Substitutions in an antibody Fv modelled against a clostridial DUF961 protein

The target, a DUF961 domain-containing protein from Clostridia: MEMTLMGLRPVKFQNKEGELIEGTTLYTAFEDKKGGVIGKKCEKFFANVDVELPTDLESGDKVEITFDYKGKIEYIDKI

The starting Fv: VH: QVQLQQPGAELVQPGTSVRLSCKASGYDFLLIYFHWVKQRPGQGLEWIGEIDAYDGETNYNEKFKTKATLTVDKSSSTAYMQLSSLTSEDSAVYYCTREDLYYDPGFYWGQGTLVTVSA VL: DIQMTQSPASLSASVGETVTITCRASGNLLFKLAWYQQKQGKSPQLLVYNTNNLEDGVPSRFSGSESGTQYSLKINSLQPEDFGSYYCQHVSVSSLTFGSGTKLELK

A model of the two together, with the target as the first chain:
């Protein structure tokens, strides 16, 4: 799914089992005309540390995000 | 294990204010969005607002914008909600919740505080 | 704003029956829908997150699915402990939306 990256936030937190989880929150914008959005819809997604991020990602970059069947990020590619 | 601790009950008088607390236990770092939810007896869940524990920025449901004030204290890992000008319509259970970024949109829930407004 | 219509508002069923509760969304949720069970006097408990992921410790008789903008919670072979209220929930960047709830009662 093609999106505009608006920002990134590195995160560390404990899950409910107390395990330390690391990753990156991606703040995105994209068109959602079928959902009736005027302009762009904004959404955040969590990329676990195991998801390889493209090098040199910056605000404004176009990205292709691929989700697995459970809605988790599988791949992120810079366009 | 992350848990949210809330006092069980608050008995308050009409026209006063009350400050409800929600203490996070466990490792809790940076990107914690605390949400507050109201539930009157036998009714559904109403979202009051959220606060980003990182910088204290808030978003409120317009219905509650003048009723509730959200704050955090990072040093004690505690979120607060002040309810002002209490009336009988404010009698409800108030839950604090916290986003779990890994389970998105999963949330951890406190046990709730029963607020009773009586003369 | 995403609007969600949860149905039915109440449902009577017997132990051993299979029931389905639905939430219809006004737009694309991008998997961001959860199902909660709430017993009287208790806080909501997560059952299903991200549309179809079962929370650890939740019995496999619970399952979530979607078809278009309709999201469903299915409970196979109801047990006595399954009676209570059920809510769908969607979270956007800066708000939460709850379905109106479904009260599941013993027939």
């Amino acid at each position: 799914m093609e999106m505009t990256l608006m920002g990134l936030r590195p995160v560390k937190f404990q899950n409910k089992e107390g395990e330390l989880i690391e990753g990156t929150t991606l703040y995105t914008a994209f068109e959602d005309k079928k959902g009736g959005v005027i302009g762009k819809k904004c959404e955040k997604f969590f990329a676990n540390v195991d998801v390889e991020l493209p090098t040199d990602l910056e605000s404004g970059d176009k990205v292709e995000i691929t989700f697995d069947y459970k809605g988790k990020i599988e791949y992120i590619d810079k366009i | 294990q992350v848990q949210l601790q809330q006092p069980g009950a608050e008995l308050v008088q009409p026209g006063t204010s009350v400050r409800l607390s929600c203490k996070a236990s466990g490792y809790d770092f940076l990107l914690i969005y605390f949400h507050w939810v109201k539930q009157r007896p036998g009714q559904g869940l109403e979202w009051i607002g959220e606060i980003d524990a990182y910088d204290g920025e808030t978003n409120y449901n317009e219905k509650f914008k003048t009723k509730a004030t959200l704050t955090v204290d990072k040093s004690s890992s505690t979120a607060y909600m002040q309810l002002s000008s209490l009336t009988s319509e404010d009698s409800a259970v108030y839950y604090c919740t916290r986003e779990d970024l890994y389970y998105d949109p999963g949330f951890y829930w406190g046990q709730g505080t029963l607020v009773t407004v009586s003369a | 704003d995403i609007q969600m219509t949860q149905s039915p508002a109440s449902l009577s069923a017997s132990v051993g029956e299979t029931v389905t509760i639905t939430c219809r969304a006004s737009g694309n949720l991008l998997f961001k829908l959860a199902w909660y069970q709430q017993k009287q006097g208790k806080s909501p408990q997560l059952l299903v997150y991200n549309t179809n992921n079962l929370e650890d410790g939740v019995p496999s008789r619970f399952s979530g699915s979607e078809s278009g903008t309709q999201y469903s919670l299915k409970i196979n072979s109801l047990q006595p402990e399954d009676f209570g209220s059920y809510y769908c929930q969607h979270v956007s960047v800066s708000s939460l939306t709850f379905g109106s709830g479904t009260k599941l009662e013993l027939k």

The site was mostly β-strand with adjoining loops, mixing hydrophobic side chains with many basic ones. At the start, the heavy chain faced the stretch from Arg9 to Lys16, while the light chain lay mainly over Lys41 to Phe45 and the loop at Lys70. Binder residues carry the prefix H: or L:, target residues have none, and numbering is sequential along each chain.

All structures and effects on binding described here were computed, not measured. Each candidate was built on and compared with the reference, the best design up to that point.

With L:Gly27Pro/L:Leu30Val, the design ranked worse. In the starting Fv, L:Leu30 in CDR-L1 lay against Met1, Phe30 and Phe45, while L:Gly27 only grazed Gly35. The candidate could not be placed with confidence. Valine may be too short for that hydrophobic patch, or proline may have constrained the loop, but the two effects could not be separated.

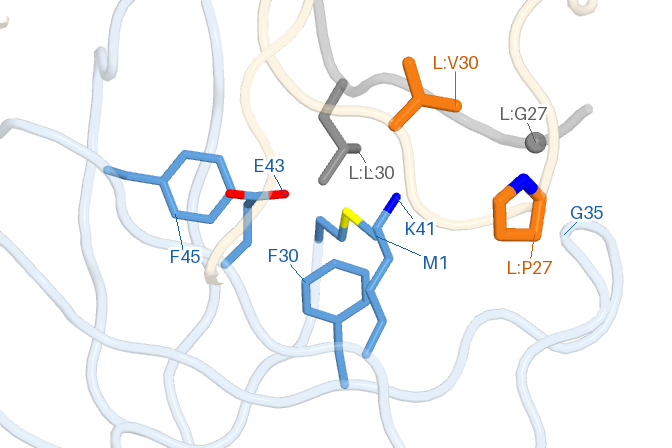
L:Gly27Pro/L:Leu30Val laid onto the reference pose near Met1, Phe30, Gly35 and Phe45, with old side chains gray, new ones orange and target residues blue. Dashes in these pictures mark polar contacts in a single prediction; a bond that most other predictions lack is treated as absent in the text.

H:Leu31Asp had a positive predicted effect and became the reference. The leucine, in CDR-H1, had simply packed on Val11. Aspartate kept that contact and hydrogen-bonded to the Lys12 backbone through both its side chain and its main chain. Nearby, H:Leu30 settled against Lys12, the H:Asp28 backbone bonded to Gln14, and H:Val2 made a main-chain bond with Lys16, although L:Lys32 lost its packing on Phe45. A short polar side chain probably suits this position because it can bond to exposed strand backbone, which a leucine side chain cannot.

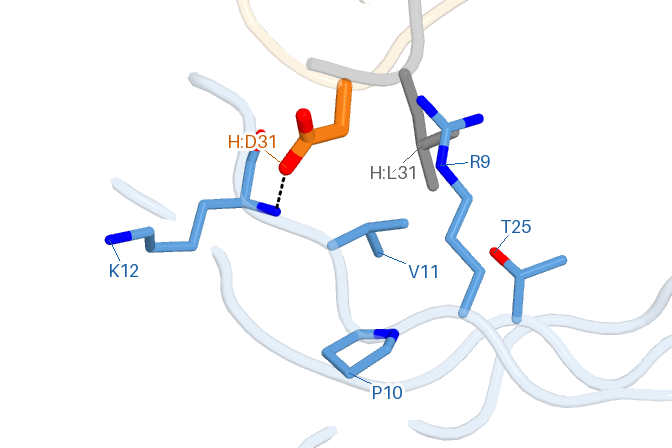
H:Leu31Asp beside Arg9, Val11 and Lys12.

Predicted affinity fell with H:Asp31Leu/H:Asp52Tyr, and no reliable pose emerged. The first substitution restored the leucine that had already ranked below aspartate. The second removed the CDR-H2 carboxylate that formed a salt bridge with Arg9. That may have added to the loss, though it was not tested alone.

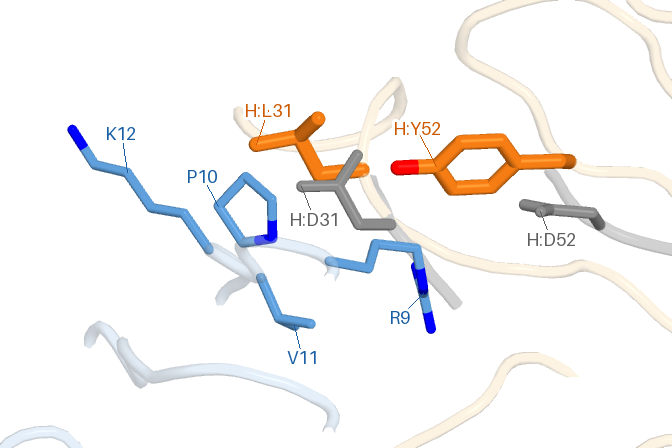
H:Asp31Leu/H:Asp52Tyr near Arg9, Val11 and Lys12.

The candidate carrying L:Tyr49Arg/L:Asn50Asp ranked worse. In CDR-L2, L:Asn50 exchanged its hydrogen bond to the Lys70 backbone for an aspartate salt bridge with Lys72. However, the framework tyrosine that had only brushed Lys72 became an arginine, putting positive charge beside that same lysine. Across the interface, H:Asp31 lost its main-chain bond with Lys12, and H:Leu30 and H:Ile32 left Phe13. Repulsion and the looser CDR-H1 plausibly outweighed the new ion pair.

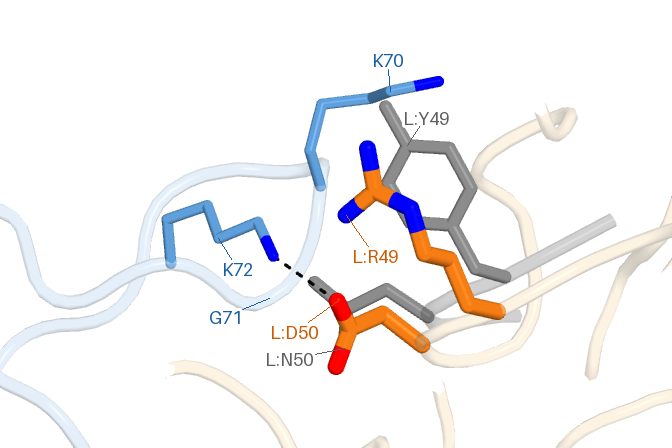
L:Tyr49Arg/L:Asn50Asp beside Lys70, Gly71 and Lys72.

For H:Leu30Gly/H:Asp31Leu, the predicted effect was negative. H:Leu30 had lain along Lys12, Phe13 and Gln14, and glycine left no side chain to do so, while position 31 again lost the aspartate that bonded to the Lys12 backbone. The pose was uncertain, and since the return to leucine could explain a drop by itself, the glycine's share was unknown.

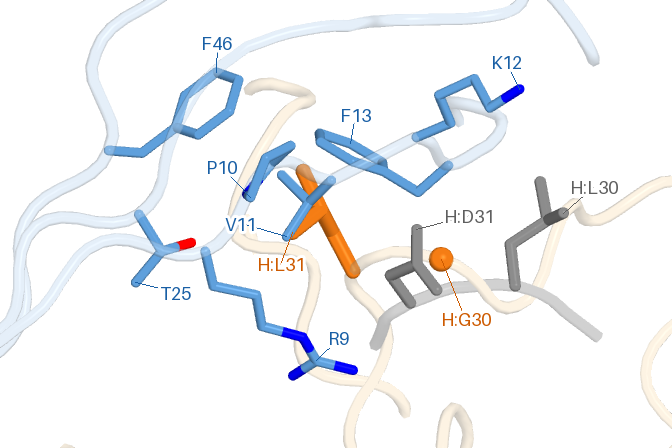
H:Leu30Gly/H:Asp31Leu superposed on the reference pose, near Val11, Lys12 and Phe13.

H:Tyr54Pro/L:Lys32Glu ranked far worse. H:Tyr54 had made only marginal contact with Arg9, whereas L:Lys32 packed on Glu43 and hydrogen-bonded to the Lys44 backbone. Glutamate cannot donate that bond and would bring negative charge close to Glu43. This is an appealing explanation, but there was no dependable pose to check it against, and proline could also have distorted CDR-H2.

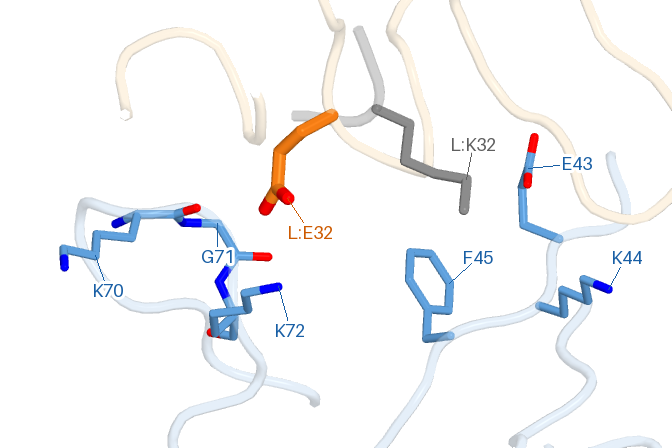
L:Lys32Glu laid onto the reference pose beside Glu43, Lys44 and Phe45.

H:Arg98Tyr lowered predicted affinity. The arginine, at the base of CDR-H3, had hydrogen-bonded to the Gln14 backbone. With tyrosine there, the complex could not be modelled confidently. A rigid ring probably could not reproduce the reach and hydrogen bonding of the long, flexible arginine.

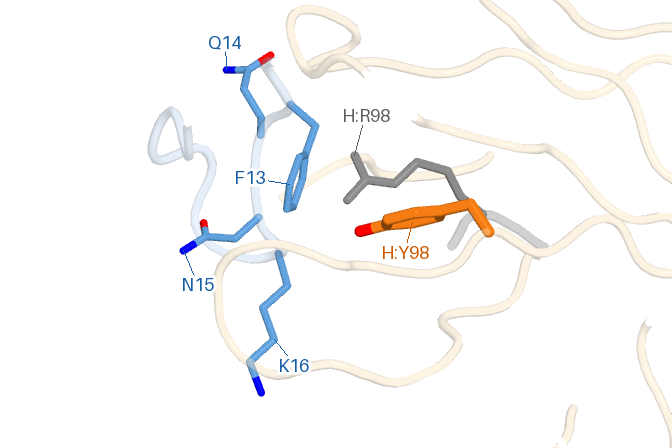
H:Arg98Tyr superposed on the reference pose, near Phe13, Gln14 and Lys16.

H:Tyr102Phe left the ranking essentially unchanged. In the reference, this CDR-H3 tyrosine packed on Lys72 and bonded to it through its own backbone. Phenylalanine lay instead on Phe13 and Ile21, and L:Lys32 regained Phe45. The two arrangements seemed about equally acceptable, suggesting that the hydroxyl was dispensable. The reference was kept.

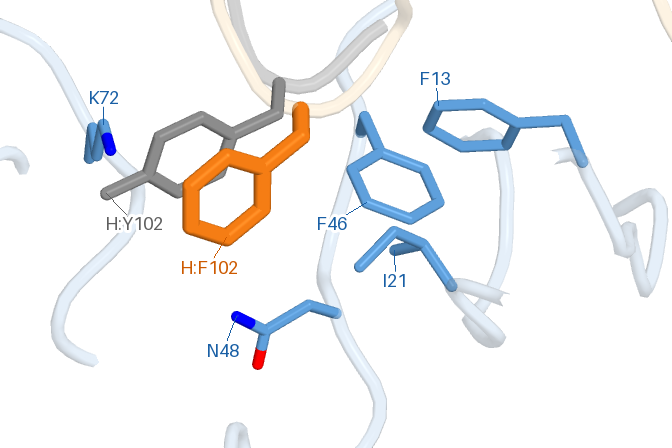
H:Tyr102Phe among Phe13, Ile21, Phe46 and Lys72.

The predicted effect of L:Asn52Trp was neutral, and it was not retained. The CDR-L2 asparagine had hydrogen-bonded to the Tyr69 backbone, while tryptophan packed on Lys70. A broad ring against the aliphatic part of a lysine may have repaid the lost bond.

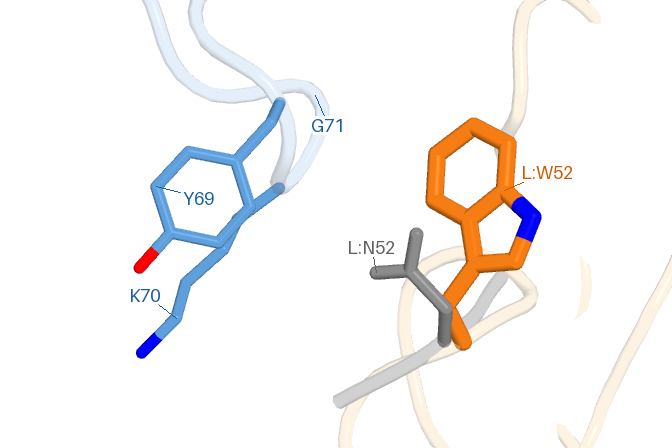
L:Asn52Trp beside Tyr69, Lys70 and Gly71.

At the same position, L:Asn52Ile ranked worse. Isoleucine also gave up the backbone bond and packed on Tyr69. Although H:Asp31 picked up Arg9 and L:Lys32 picked up Phe45, the heavy chain lost the contacts of H:Val2 with Lys16, H:Asp28 with Gln14 and H:Leu30 with Lys12. Since tryptophan had been tolerated, the missing bond alone was an unlikely cause. The smaller, branched side chain perhaps compensated less well, though the local contacts did not explain the distant losses.

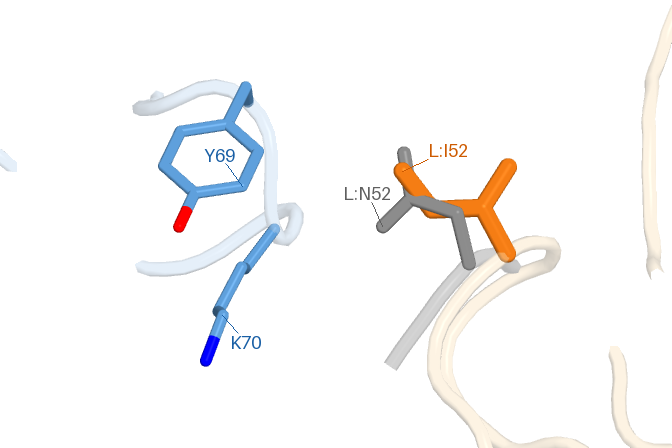
L:Asn52Ile next to Tyr69 and Lys70.

Predicted affinity held about level with H:Asp52Glu/H:Tyr108Ser. Glutamate preserved the salt bridge with Arg9. H:Tyr108 had packed on Lys16 and bonded to its backbone, and serine scarcely reached it. Other CDR-H3 residues appeared to make up the difference: H:Asp100 packed on Asn15 and bonded to the Lys16 backbone, and H:Tyr103 bonded to Glu17. Meanwhile H:Val2 lost its packing on Lys16, and H:Leu30 left Lys12 and Phe13. Neither substitution was carried forward.

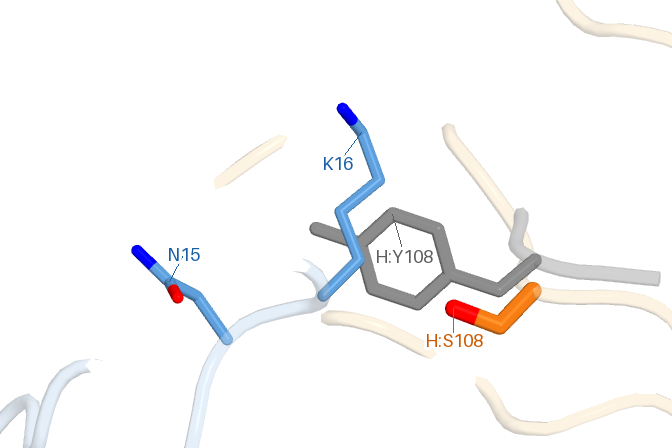
H:Tyr108Ser beside Asn15 and Lys16.

H:Arg98Phe/H:Tyr102Phe had a negative predicted effect and gave no trustworthy pose. Because H:Tyr102Phe alone had been neutral, despite leaving Lys72, suspicion fell on position 98. Like tyrosine before it, phenylalanine displaced the arginine that bonded to the Gln14 backbone, and its ring offered no donor at all.

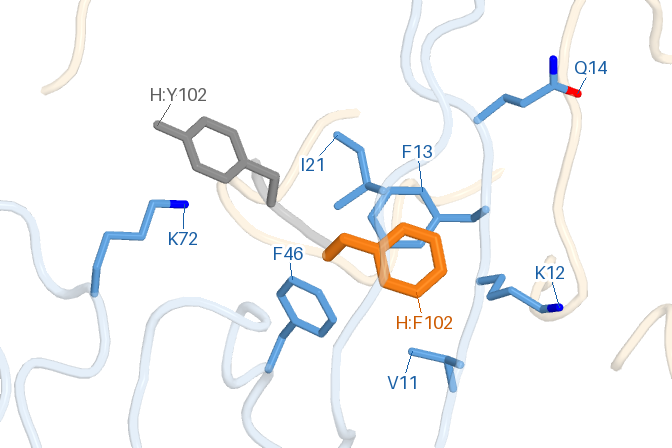
H:Tyr102Phe laid onto the reference pose near Phe13, Ile21, Phe46 and Lys72.

With H:Tyr102Glu/L:Val91Ser, predicted affinity rose, and this candidate became the reference. H:Glu102 left Lys72, packed on Ile21 and Phe46, and hydrogen-bonded to Asn48. Glutamate can lay its methylenes on a hydrophobic surface and still present a polar tip, which may be why it fitted here. In CDR-L3, L:Ser91 touched Glu43 as lightly as valine had, but L:Ser92 and the L:Val93 backbone now bonded to that glutamate. L:Lys32 recovered Phe45, while L:Asn52 lost its bond to Tyr69 and L:Val93 left Cys42. Both altered loops gained contacts, so neither substitution could take sole credit.

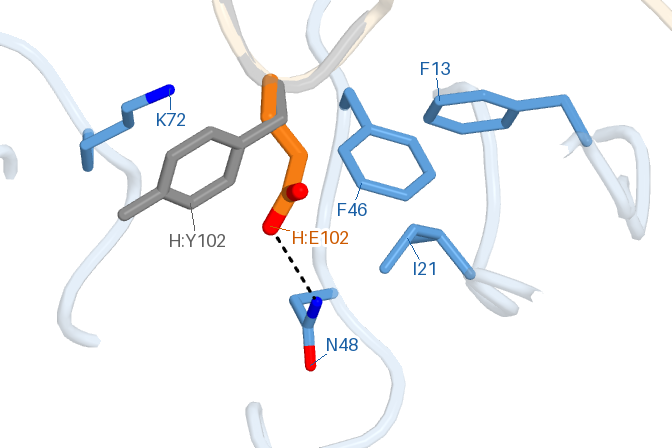
H:Tyr102Glu among Phe13, Ile21, Phe46, Asn48 and Lys72.

H:Asp28Asn/H:Ile32Val ranked about the same as the new reference and was not kept. H:Asp28 had by now only a slight contact with Gln14, and asparagine bonded to it through its own backbone. Valine packed on Phe13 as isoleucine had. The backbones of H:Tyr27 and H:Asp31 gained bonds to Gln14 and Arg9, respectively, while L:Val93 gained packing on Tyr27 and lost its bond to Glu43. These conservative substitutions rearranged contacts without a clear predicted benefit.

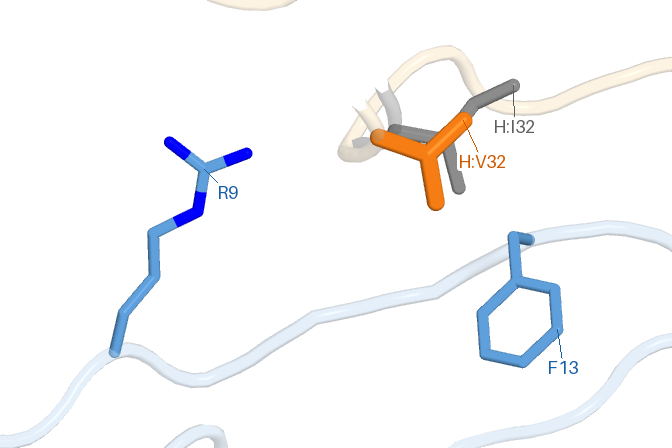
H:Ile32Val near Arg9 and Phe13.

H:Tyr103Glu/H:Phe107Ala ranked better and became the reference. H:Tyr103 had only skimmed Lys16, and neither glutamate there nor either residue at position 107 contacted the target steadily. Elsewhere, H:Asp100 packed on Phe13, L:Phe31 packed on Lys70, and L:Asn52 recovered its bond to the Tyr69 backbone. Against that, the H:Glu99 salt bridge with Lys44, the H:Val2 main-chain bond with Lys16 and the packing of H:Tyr108 on Asn15 disappeared. The contacts did not clearly account for the gain. Removing two rings may have let CDR-H3 settle differently, or extra negative charge may have suited the basic site.

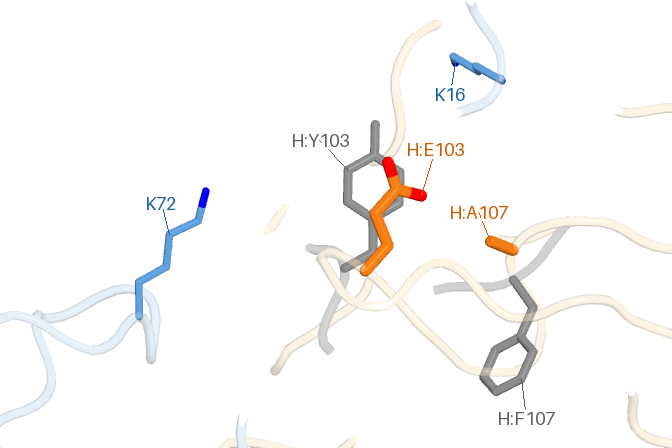
H:Tyr103Glu/H:Phe107Ala shown with Lys16 and Lys72.

That candidate was the best overall, carrying H:Leu31Asp/H:Tyr102Glu/H:Tyr103Glu/H:Phe107Ala/L:Val91Ser. It ranked far better than the start, although its predicted interface was only moderately confident.

Its sequence: VH: QVQLQQPGAELVQPGTSVRLSCKASGYDFLDIYFHWVKQRPGQGLEWIGEIDAYDGETNYNEKFKTKATLTVDKSSSTAYMQLSSLTSEDSAVYYCTREDLEEDPGAYWGQGTLVTVSA VL: DIQMTQSPASLSASVGETVTITCRASGNLLFKLAWYQQKQGKSPQLLVYNTNNLEDGVPSRFSGSESGTQYSLKINSLQPEDFGSYYCQHSSVSSLTFGSGTKLELK

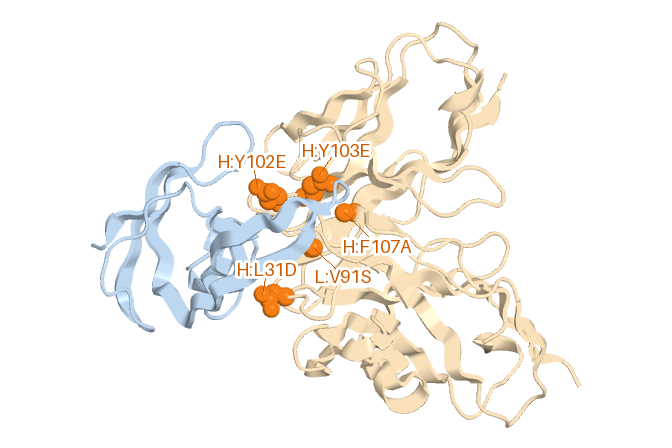
The whole final complex, with the target pale blue, the binder pale orange and side chains that differ from the start as orange spheres.

On this target, the predictions favor a binder that hydrogen-bonds to exposed backbone while covering the hydrophobic patches alongside it. On the heavy-chain side, that means aspartate at H:31 for the Lys12 backbone, the one gain traced to a single substitution, and arginine at H:98 for the Gln14 backbone. An acid at H:52 pairs with Arg9, and either length appears acceptable. H:Ile32 and H:Leu101 supply aliphatic packing on Phe13, with the leucine also covering Val11 and Phe46. Glutamate at H:102 reaches across Ile21 and Phe46 to Asn48. It was favored together with serine at L:91, as were glutamate at H:103 and alanine at H:107 as a pair.

On the light-chain side, the modelled interface rests on hydrophobic side chains at L:30 against Met1, Phe30 and Phe45, at L:31 against Phe67, Lys70 and Gly71, and at L:93 against Tyr27 and Cys42 to Lys44. L:Lys32 bonds to the Lys44 backbone, and asparagines at L:52 and L:53 bond to the backbone of Tyr69 and Lys70. L:Glu55 and L:Asp56 meet the charge of Lys16, on which H:Tyr108 packs.

The predictions argue against leucine at H:31, aromatic rings at H:98 and isoleucine at L:52. Less certainly, because these came in pairs, they also disfavor losing the acid at H:52, shortening either Leu30, placing positive charge beside Lys72, reversing the charge at L:32, and introducing proline at L:27 or H:54.